# Editing a nanobody against a phosphocarrier protein

The target is a phosphocarrier protein from Bacillaceae.

Target sequence: MSESISQTIKIQLSDAQTIMDLSQLIQKYDAEIFLKKNVHGSMMEANLKSILGLINLQLQGNDEVTVVCEGPDAKEALEALKDFLKQQ

Starting nanobody, numbered sequentially along the chain: QVQLVESGGGLVQAGGSLRLSCAASGFIFRDHIEGWYRQAPGKQRELVAAITSGGYADYADFVEGRFTISRGNAKNTVYLQMNSLSVEDTAVYYCATIPILEGLSIRHYWGQGTQVTVSS

Modelled complex:
Amino acid sequence: MSESISQTIKIQLSDAQTIMDLSQLIQKYDAEIFLKKNVHGSMMEANLKSILGLINLQLQGNDEVTVVCEGPDAKEALEALKDFLKQQ
Amino acid sequence: QVQLVESGGGLVQAGGSLRLSCAASGFIFRDHIEGWYRQAPGKQRELVAAITSGGYADYADFVEGRFTISRGNAKNTVYLQMNSLSVEDTAVYYCATIPILEGLSIRHYWGQGTQVTVSS
Repeated sequence: MSESISQTIKIQLSDAQTIMDLSQLIQKYDAEIFLKKNVHGSMMEANLKSILGLINLQLQGNDEVTVVCEGPDAKEALEALKDFLKQQ
Repeated sequence: QVQLVESGGGLVQAGGSLRLSCAASGFIFRDHIEGWYRQAPGKQRELVAAITSGGYADYADFVEGRFTISRGNAKNTVYLQMNSLSVEDTAVYYCATIPILEGLSIRHYWGQGTQVTVSS
């Protein structure tokens, strides 16, 4: 039953979106959700169900990130994350 | 201005305990994640523990249950209780604060650090 899907996107952050907003969105889904970001040849990863993981990733506008969702609602979670991270 | 002042460091024998404190001012404490980081000579600064305003805490794997982070929201203070210390825990320990309502960009504000030295 567990499904793993991923997609690489270029993010567009706005001043209206906060870390708290992202955390609340993530909590709507059962899937595990990860962001992966390549920084100078090193792959950095954050588990979005743990807001503490995000503090080491240091997301910035126009970053290219890979969203990985694993679980029963992984497709719905991926689409919601894409909409959130691409909004302006 | 964000101000973080660490205290409680010092020299301790292996197997001993220390309690670090960090007094915070210049921001709305409950709108921030608080953390403890450490840096040993020649190493990168690394996360030790972090805690949300609601009390959810997370720890680096090397802590192995020996440390406890806590926060007193009424006192604008974050604590790190360190037990069963070993020489590998010797480092400068830094308090850090991270706003969570200022967009999605992650920004750390740092204290000046407190030295912890564990002797064998």

All structures and binding changes described here are computational predictions, not experimental observations.

## CDR2 and the CDR3 loop

What happens when the binder's CDR2 takes on two charges, A50D + T52R? The pair is predicted to weaken binding. In the starting design, A50 rests against target L52, while T52 grazes target I51 and L52. The variant has no reliable pose, so its contacts are unknown, but charged groups plausibly make poor neighbors for these hydrophobic side chains. The starting design remains the current lead.

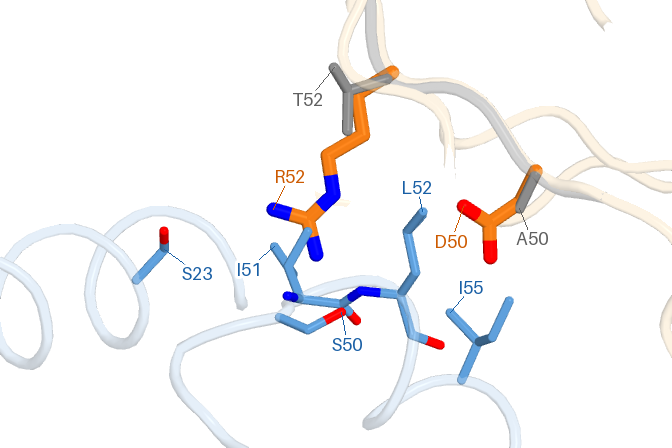
A50D + T52R laid onto the earlier pose near target I51, L52 and I55, with old side chains in gray, new ones in orange and target residues in blue. Only one of the repeated predictions is pictured each time, with dashes for its possible hydrogen bonds; a bond that most other predictions lack is treated as absent in the text.

How does Y56R + E102P fare, with one edit in CDR2 and one in CDR3? It scores above the starting design and becomes the current lead. Where Y56 only brushed target L52, R56 hydrogen-bonds to target S23 and the backbone of K49, and lies against Q27 and I51. P102 lightly touches target D15, Q17 and T18, whereas E102 had no steady partner.

Elsewhere, binder D58 trades its packing against target L52 for a hydrogen bond to the I51 backbone. Binder I33 and T52 meet target M20, and binder I100 loses its backbone hydrogen bonds. Arginine's long stem and polar tip seem suited to this mixed surface, though the trial cannot divide the credit between the edits.

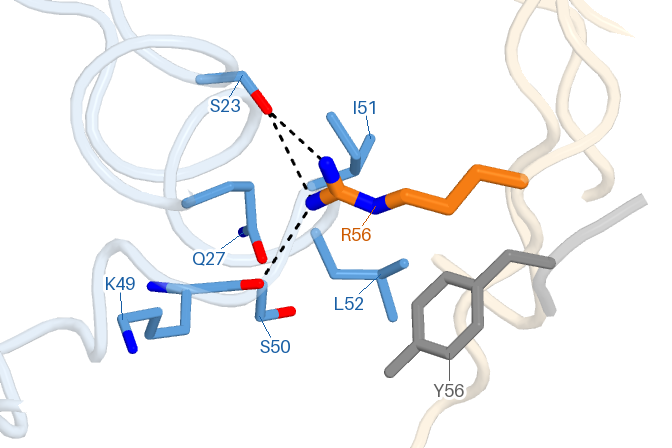
Y56R with target S23, Q27, K49, I51 and L52.

Does moving a side-chain branch matter, as in the CDR3 edit I106L? This edit is expected to help, and it is carried forward. In the current lead, I106 lies against target I19 alone, while L106 reaches both I19 and I55. The two residues are equally large and similarly hydrophobic, so the gain probably comes from shape, with leucine better spanning these two helical residues.

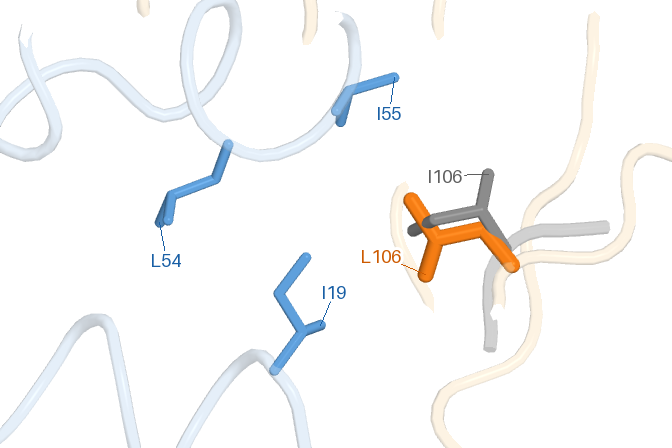
I106L beside target I19, L54 and I55.

## CDR1 and the rim of the interface

What does a larger ring do in CDR1, with H32Y? The variant scores far below the current lead. H32 has no steady contact with the target, and the tyrosine version cannot be placed with confidence, so the contacts do not explain the loss. One possibility is that this position supports the shape of the binding loops.

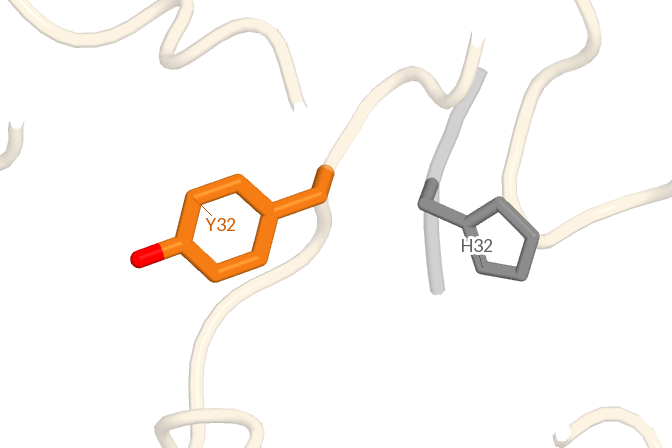
H32Y, with no target residue close enough to be drawn.

And a long, positive side chain in CDR3, with S105R? Predicted binding is essentially unchanged, and the edit is not kept. S105 skims target L59 and Q60, while R105 finds no lasting partner. Its binder neighbor L104 picks up contact with target T18, with no evident benefit.

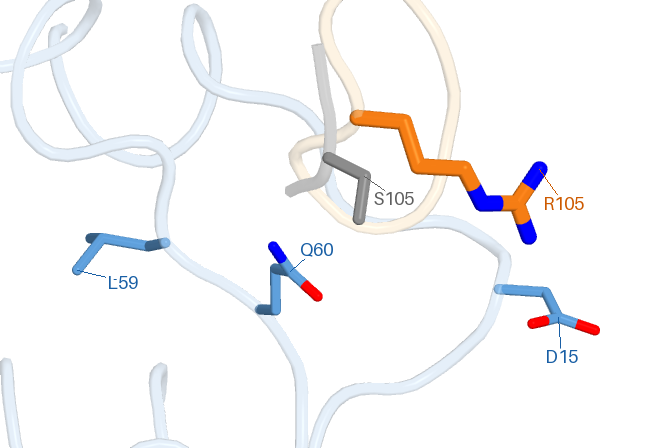
S105R near target D15, L59 and Q60.

## Backbone contacts and the hydrophobic patch

What follows from D58L + G103N, in CDR2 and CDR3? Together they are predicted to destabilize the complex severely. Binder D58 hydrogen-bonds to the backbone of target I51, and G103 pairs backbone to backbone with target Q17. No dependable pose emerges for the variant. A leucine side chain cannot form hydrogen bonds, and asparagine may restrict a turn that glycine allows, so either edit could be responsible.

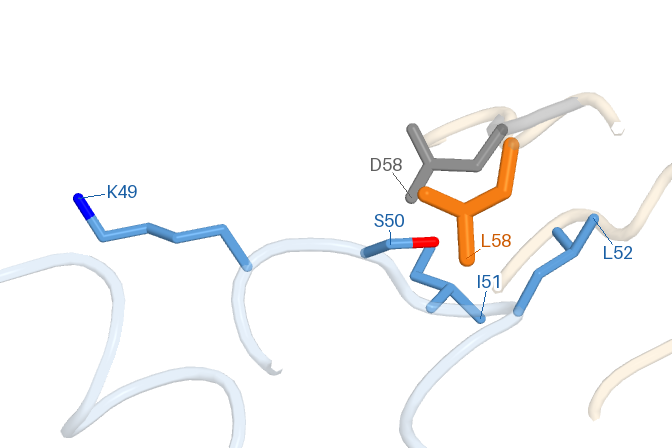
D58L laid onto the earlier pose, beside target K49, S50, I51 and L52.

How does CDR3 respond to I100P + S105G? This combination is expected to hurt. I100 covers target T18 and M20, but proline retains only M20, and G105 gives up serine's faint touch on target L59 and Q60. Binder I98 also loses target I55. Binder D58 gains hydrogen bonds to target S50 and the L52 backbone, which apparently do not make up for the thinner CDR3 packing.

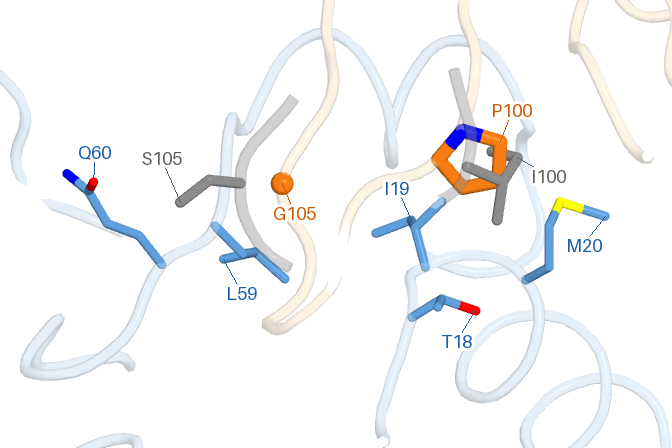
I100P + S105G with target T18, M20, L59 and Q60.

What if CDR1 carries an acid, through I33E? The result is far inferior by the score. I33 sits against target I51 and I55, and the glutamate variant has no trustworthy pose. The likely reason is that a carboxylate must shed water to approach these two isoleucines, whose side chains offer no polar partner in return.

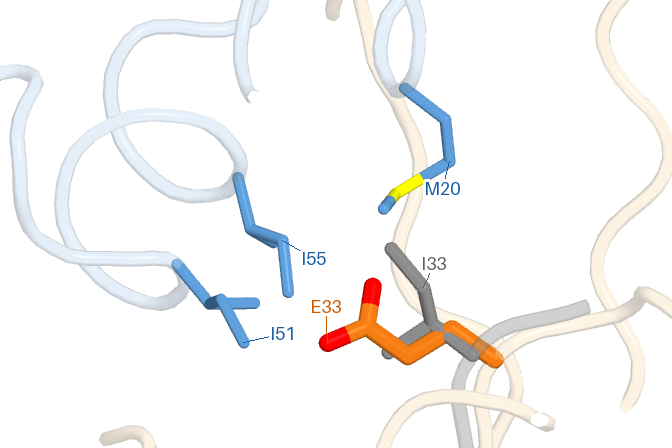
I33E laid onto the earlier pose, near target M20, I51 and I55.

## The tip of CDR3

Do the binder edits L101Y + S105K make a difference? They score about level with the current lead, which stays in place. Tyrosine brushes target T18 and Q17 just as leucine does, and lysine keeps serine's glancing contact with target L59 and Q60. Both positions appear peripheral enough to accommodate these larger side chains.

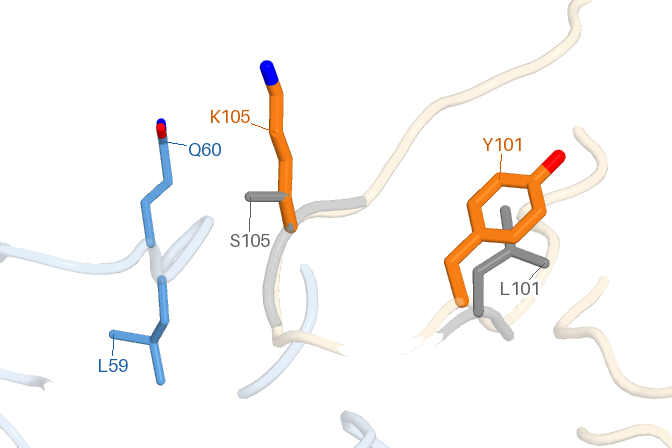
L101Y + S105K with target L59 and Q60.

What about aromatic rings next door, with I100W + L104Y? These are predicted to weaken binding sharply. Binder I100 normally rests on target T18 and M20, and L104 on target I19 and L59. The variant cannot be positioned reliably. Bulky, rigid rings may not fit where the aliphatic side chains do, although neither edit is tested alone.

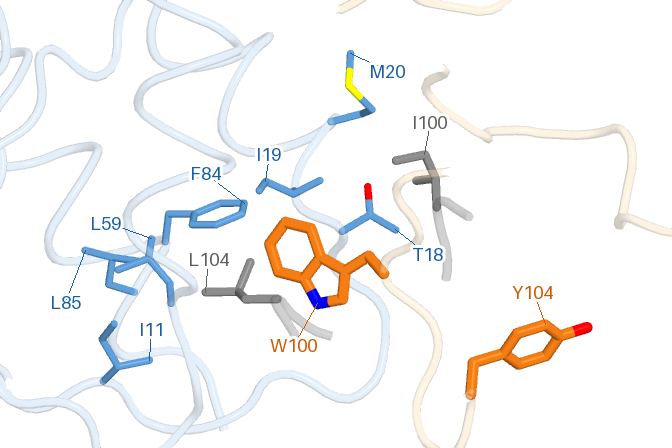
I100W + L104Y laid onto the earlier pose, among target T18, I19, M20, L59 and F84.

## Contacts across CDR2 and CDR3

What happens if two binder positions revert to their starting residues, with R56Y + P102E? The design falls far below the current lead in score. It gives up the arginine that bonds to the backbone of target K49 and leans on I51, and no convincing pose remains. Glutamate also returns near target D15, where like charges could repel. This supports the value of the earlier pair without separating its members.

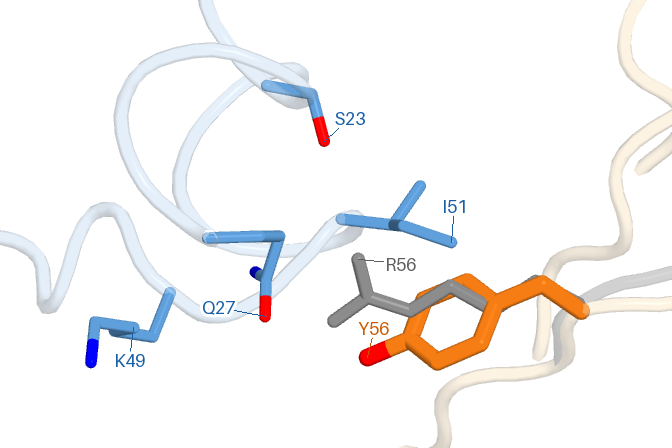
R56Y laid onto the earlier pose, near target S23, Q27, K49 and I51.

How does the single binder edit R56S compare? It is predicted to destabilize the complex. Serine loses the hydrogen bond to the backbone of target K49 and only grazes I51. Binder I33 also slips off target I51, while D58 gains contacts with target S50 and L52. With position 56 isolated, arginine itself evidently matters, probably for its reach.

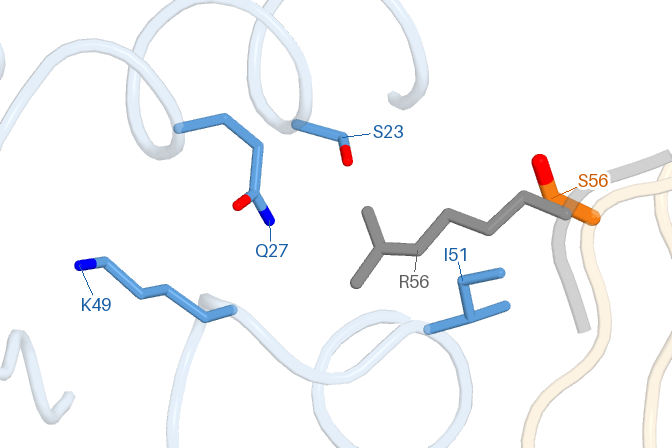
R56S with target S23, Q27, K49 and I51.

And when that edit is combined with one in CDR3, as R56S + I100L? The pair is expected to hurt badly. It alters both the arginine on target K49 and I51 and the isoleucine on target T18 and M20, leaving no reliable pose. Since R56S alone costs less, I100L seems to add damage in this setting, perhaps because isoleucine's branching fits the site better.

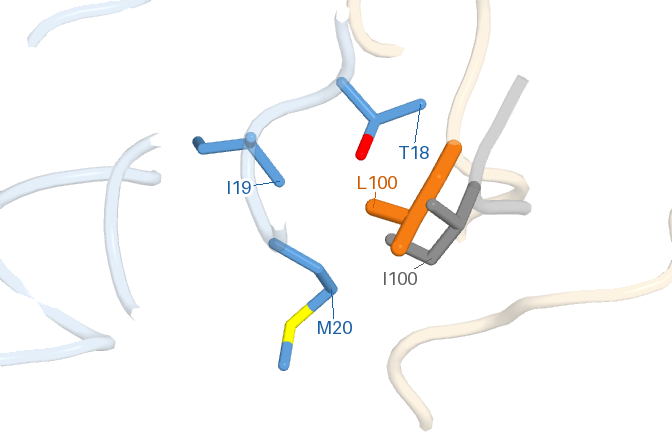
I100L beside target T18, I19 and M20.

What do the larger hydrophobic residues of A50Y + L104F do? They leave the binder far inferior by the score. A50 sits just within reach of target I51, L52 and I55, while L104 nestles against target I19 and L59. The new contacts are unknown because the variant's placement is uncertain. Crowding at either site is a reasonable guess.

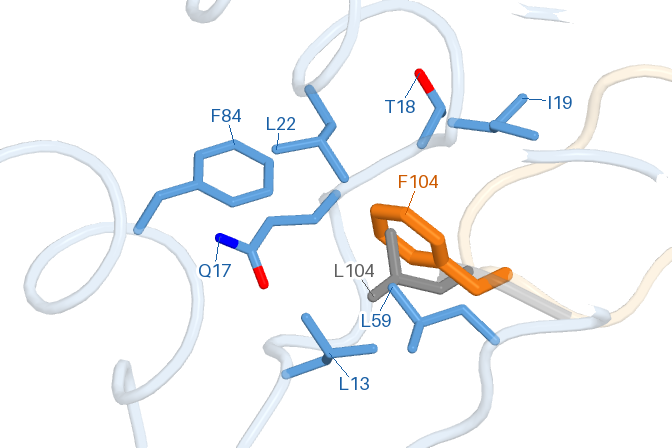
L104F among target L13, I19, L22, L59 and F84.

How does the binder fare with R56K + L101D? It scores below the current lead. K56 still lies against target I51 but lacks the hydrogen bond to the K49 backbone, and binder I33 and D58 shift their contacts as they do with R56S. D101 touches target Q17 and T18 as lightly as leucine does. Positive charge alone may be insufficient at position 56, though the new aspartate could share the blame.

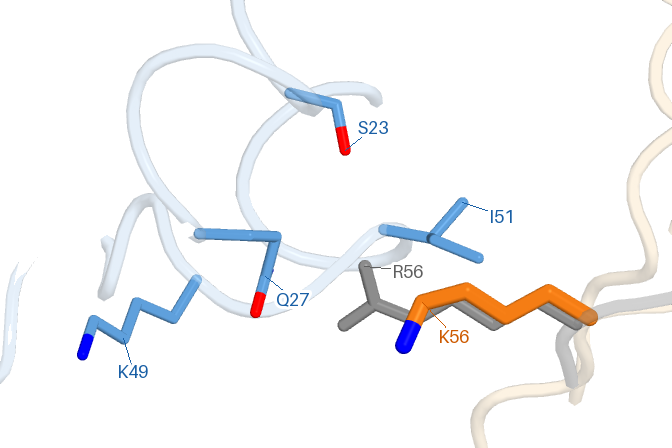
R56K with target S23, Q27, K49 and I51.

What is the effect of D58M + L101S? The predicted weakening of binding is large. Methionine cannot reproduce the hydrogen bond from binder D58 to the backbone of target I51, and the variant has no credible pose. L101 only skims target Q17 and T18, so suspicion falls on position 58. However, both trials that replace D58 carry a second edit.

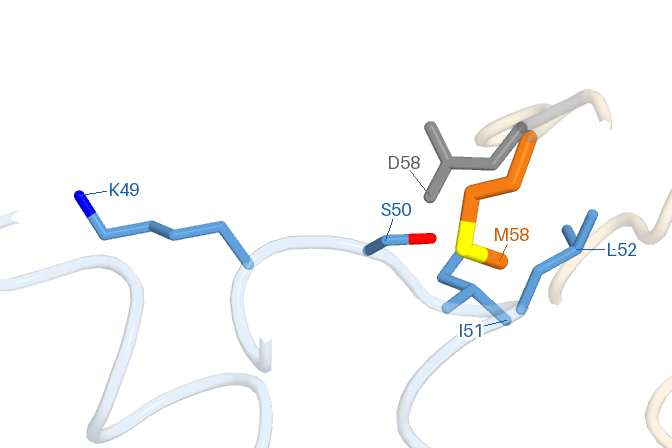
D58M laid onto the earlier pose, beside target K49, S50, I51 and L52.

## The flanks of CDR3

What comes of placing opposite charges in CDR3, with P99E + S105R? The pair is predicted to stabilize the complex greatly, and this design becomes the current lead. Position 99 has no steady target contact before or after, and R105 loses serine's light touch on target L59 and Q60. Nearby, binder L104 gains a backbone-to-backbone hydrogen bond with target Q17 and packing against T18, while binder I33 loses target I51.

S105R alone was neutral on the same lead, so P99E appears necessary, either by itself or together with the arginine. The edits may favor a loop shape that seats L104 better, but direct contacts do not explain the gain.

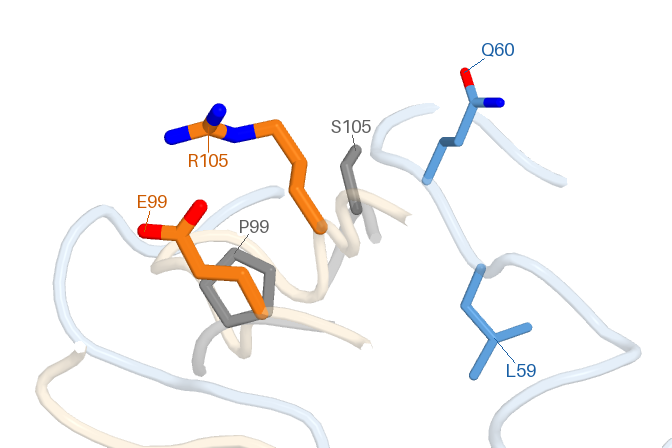
P99E + S105R with target L59 and Q60.

What if an arginine moves from CDR2 to CDR3, through R56S + P102R? The exchange is expected to hurt, and it is not adopted. R102 presses against target D15, which proline only brushed. S56, though, loses the hydrogen bonds to target S23 and the K49 backbone, and hardly reaches I51. Binder D58 gains contacts with target S50 and L52, and L104 with target Q17, but these apparently fail to offset the loss, in line with R56S alone.

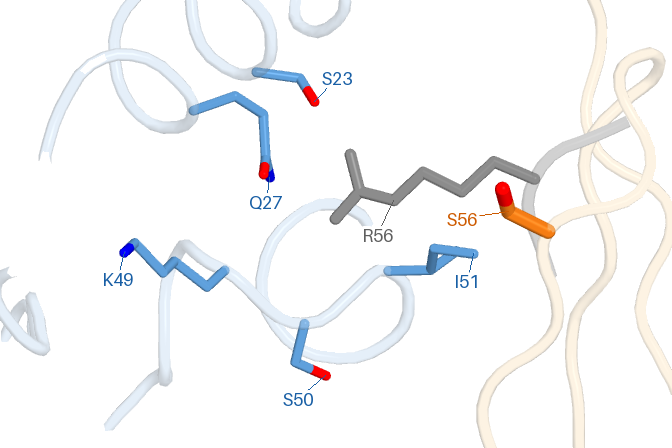
R56S near target S23, Q27, K49, S50 and I51.

## The whole interface

The best design overall carries Y56R + P99E + E102P + S105R + I106L. It scores far above the starting nanobody, and its interface is predicted with confidence.

Its sequence: QVQLVESGGGLVQAGGSLRLSCAASGFIFRDHIEGWYRQAPGKQRELVAAITSGGRADYADFVEGRFTISRGNAKNTVYLQMNSLSVEDTAVYYCATIEILPGLRLRHYWGQGTQVTVSS

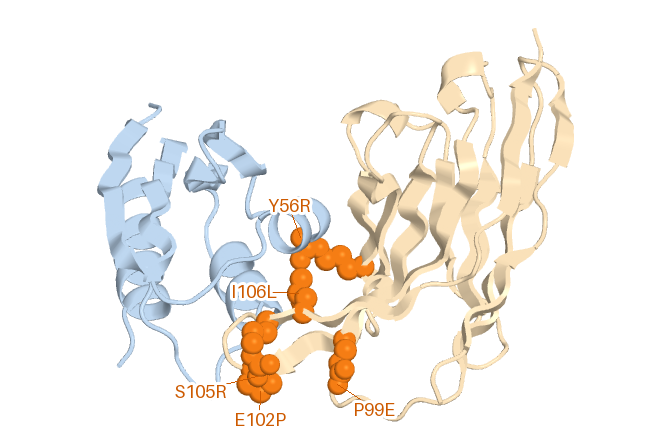
The final complex, with the target in pale blue, the binder in pale orange and side chains that differ from the start as orange spheres.

The predictions favor a binder that covers the target's hydrophobic helical residues with moderately sized aliphatic side chains. Binder I33, I98 and framework L47 meet target I55, and L106 bridges target I19 and I55. Binder T52 and I100 rest on target M20, while L104 contacts target T18, I19, L59 and F84.

Around that patch, they favor hydrogen bonds, mostly to the target's backbone: arginine at binder position 56 for target K49 and S23, aspartate at 58 for target I51, and the main chain of G103 and L104 for target Q17. E99 with R105 is also favored, although neither holds the target directly.

The clearest things to avoid, by these predictions, are an acid at binder position 33, tyrosine at 32 and a short serine at 56. Paired edits also argue, less directly, against charges at 50 and 52, aromatic rings at 50, 100 and 104, and replacing D58 or I100. Positions 101 and 105 appear to leave the most room for variation.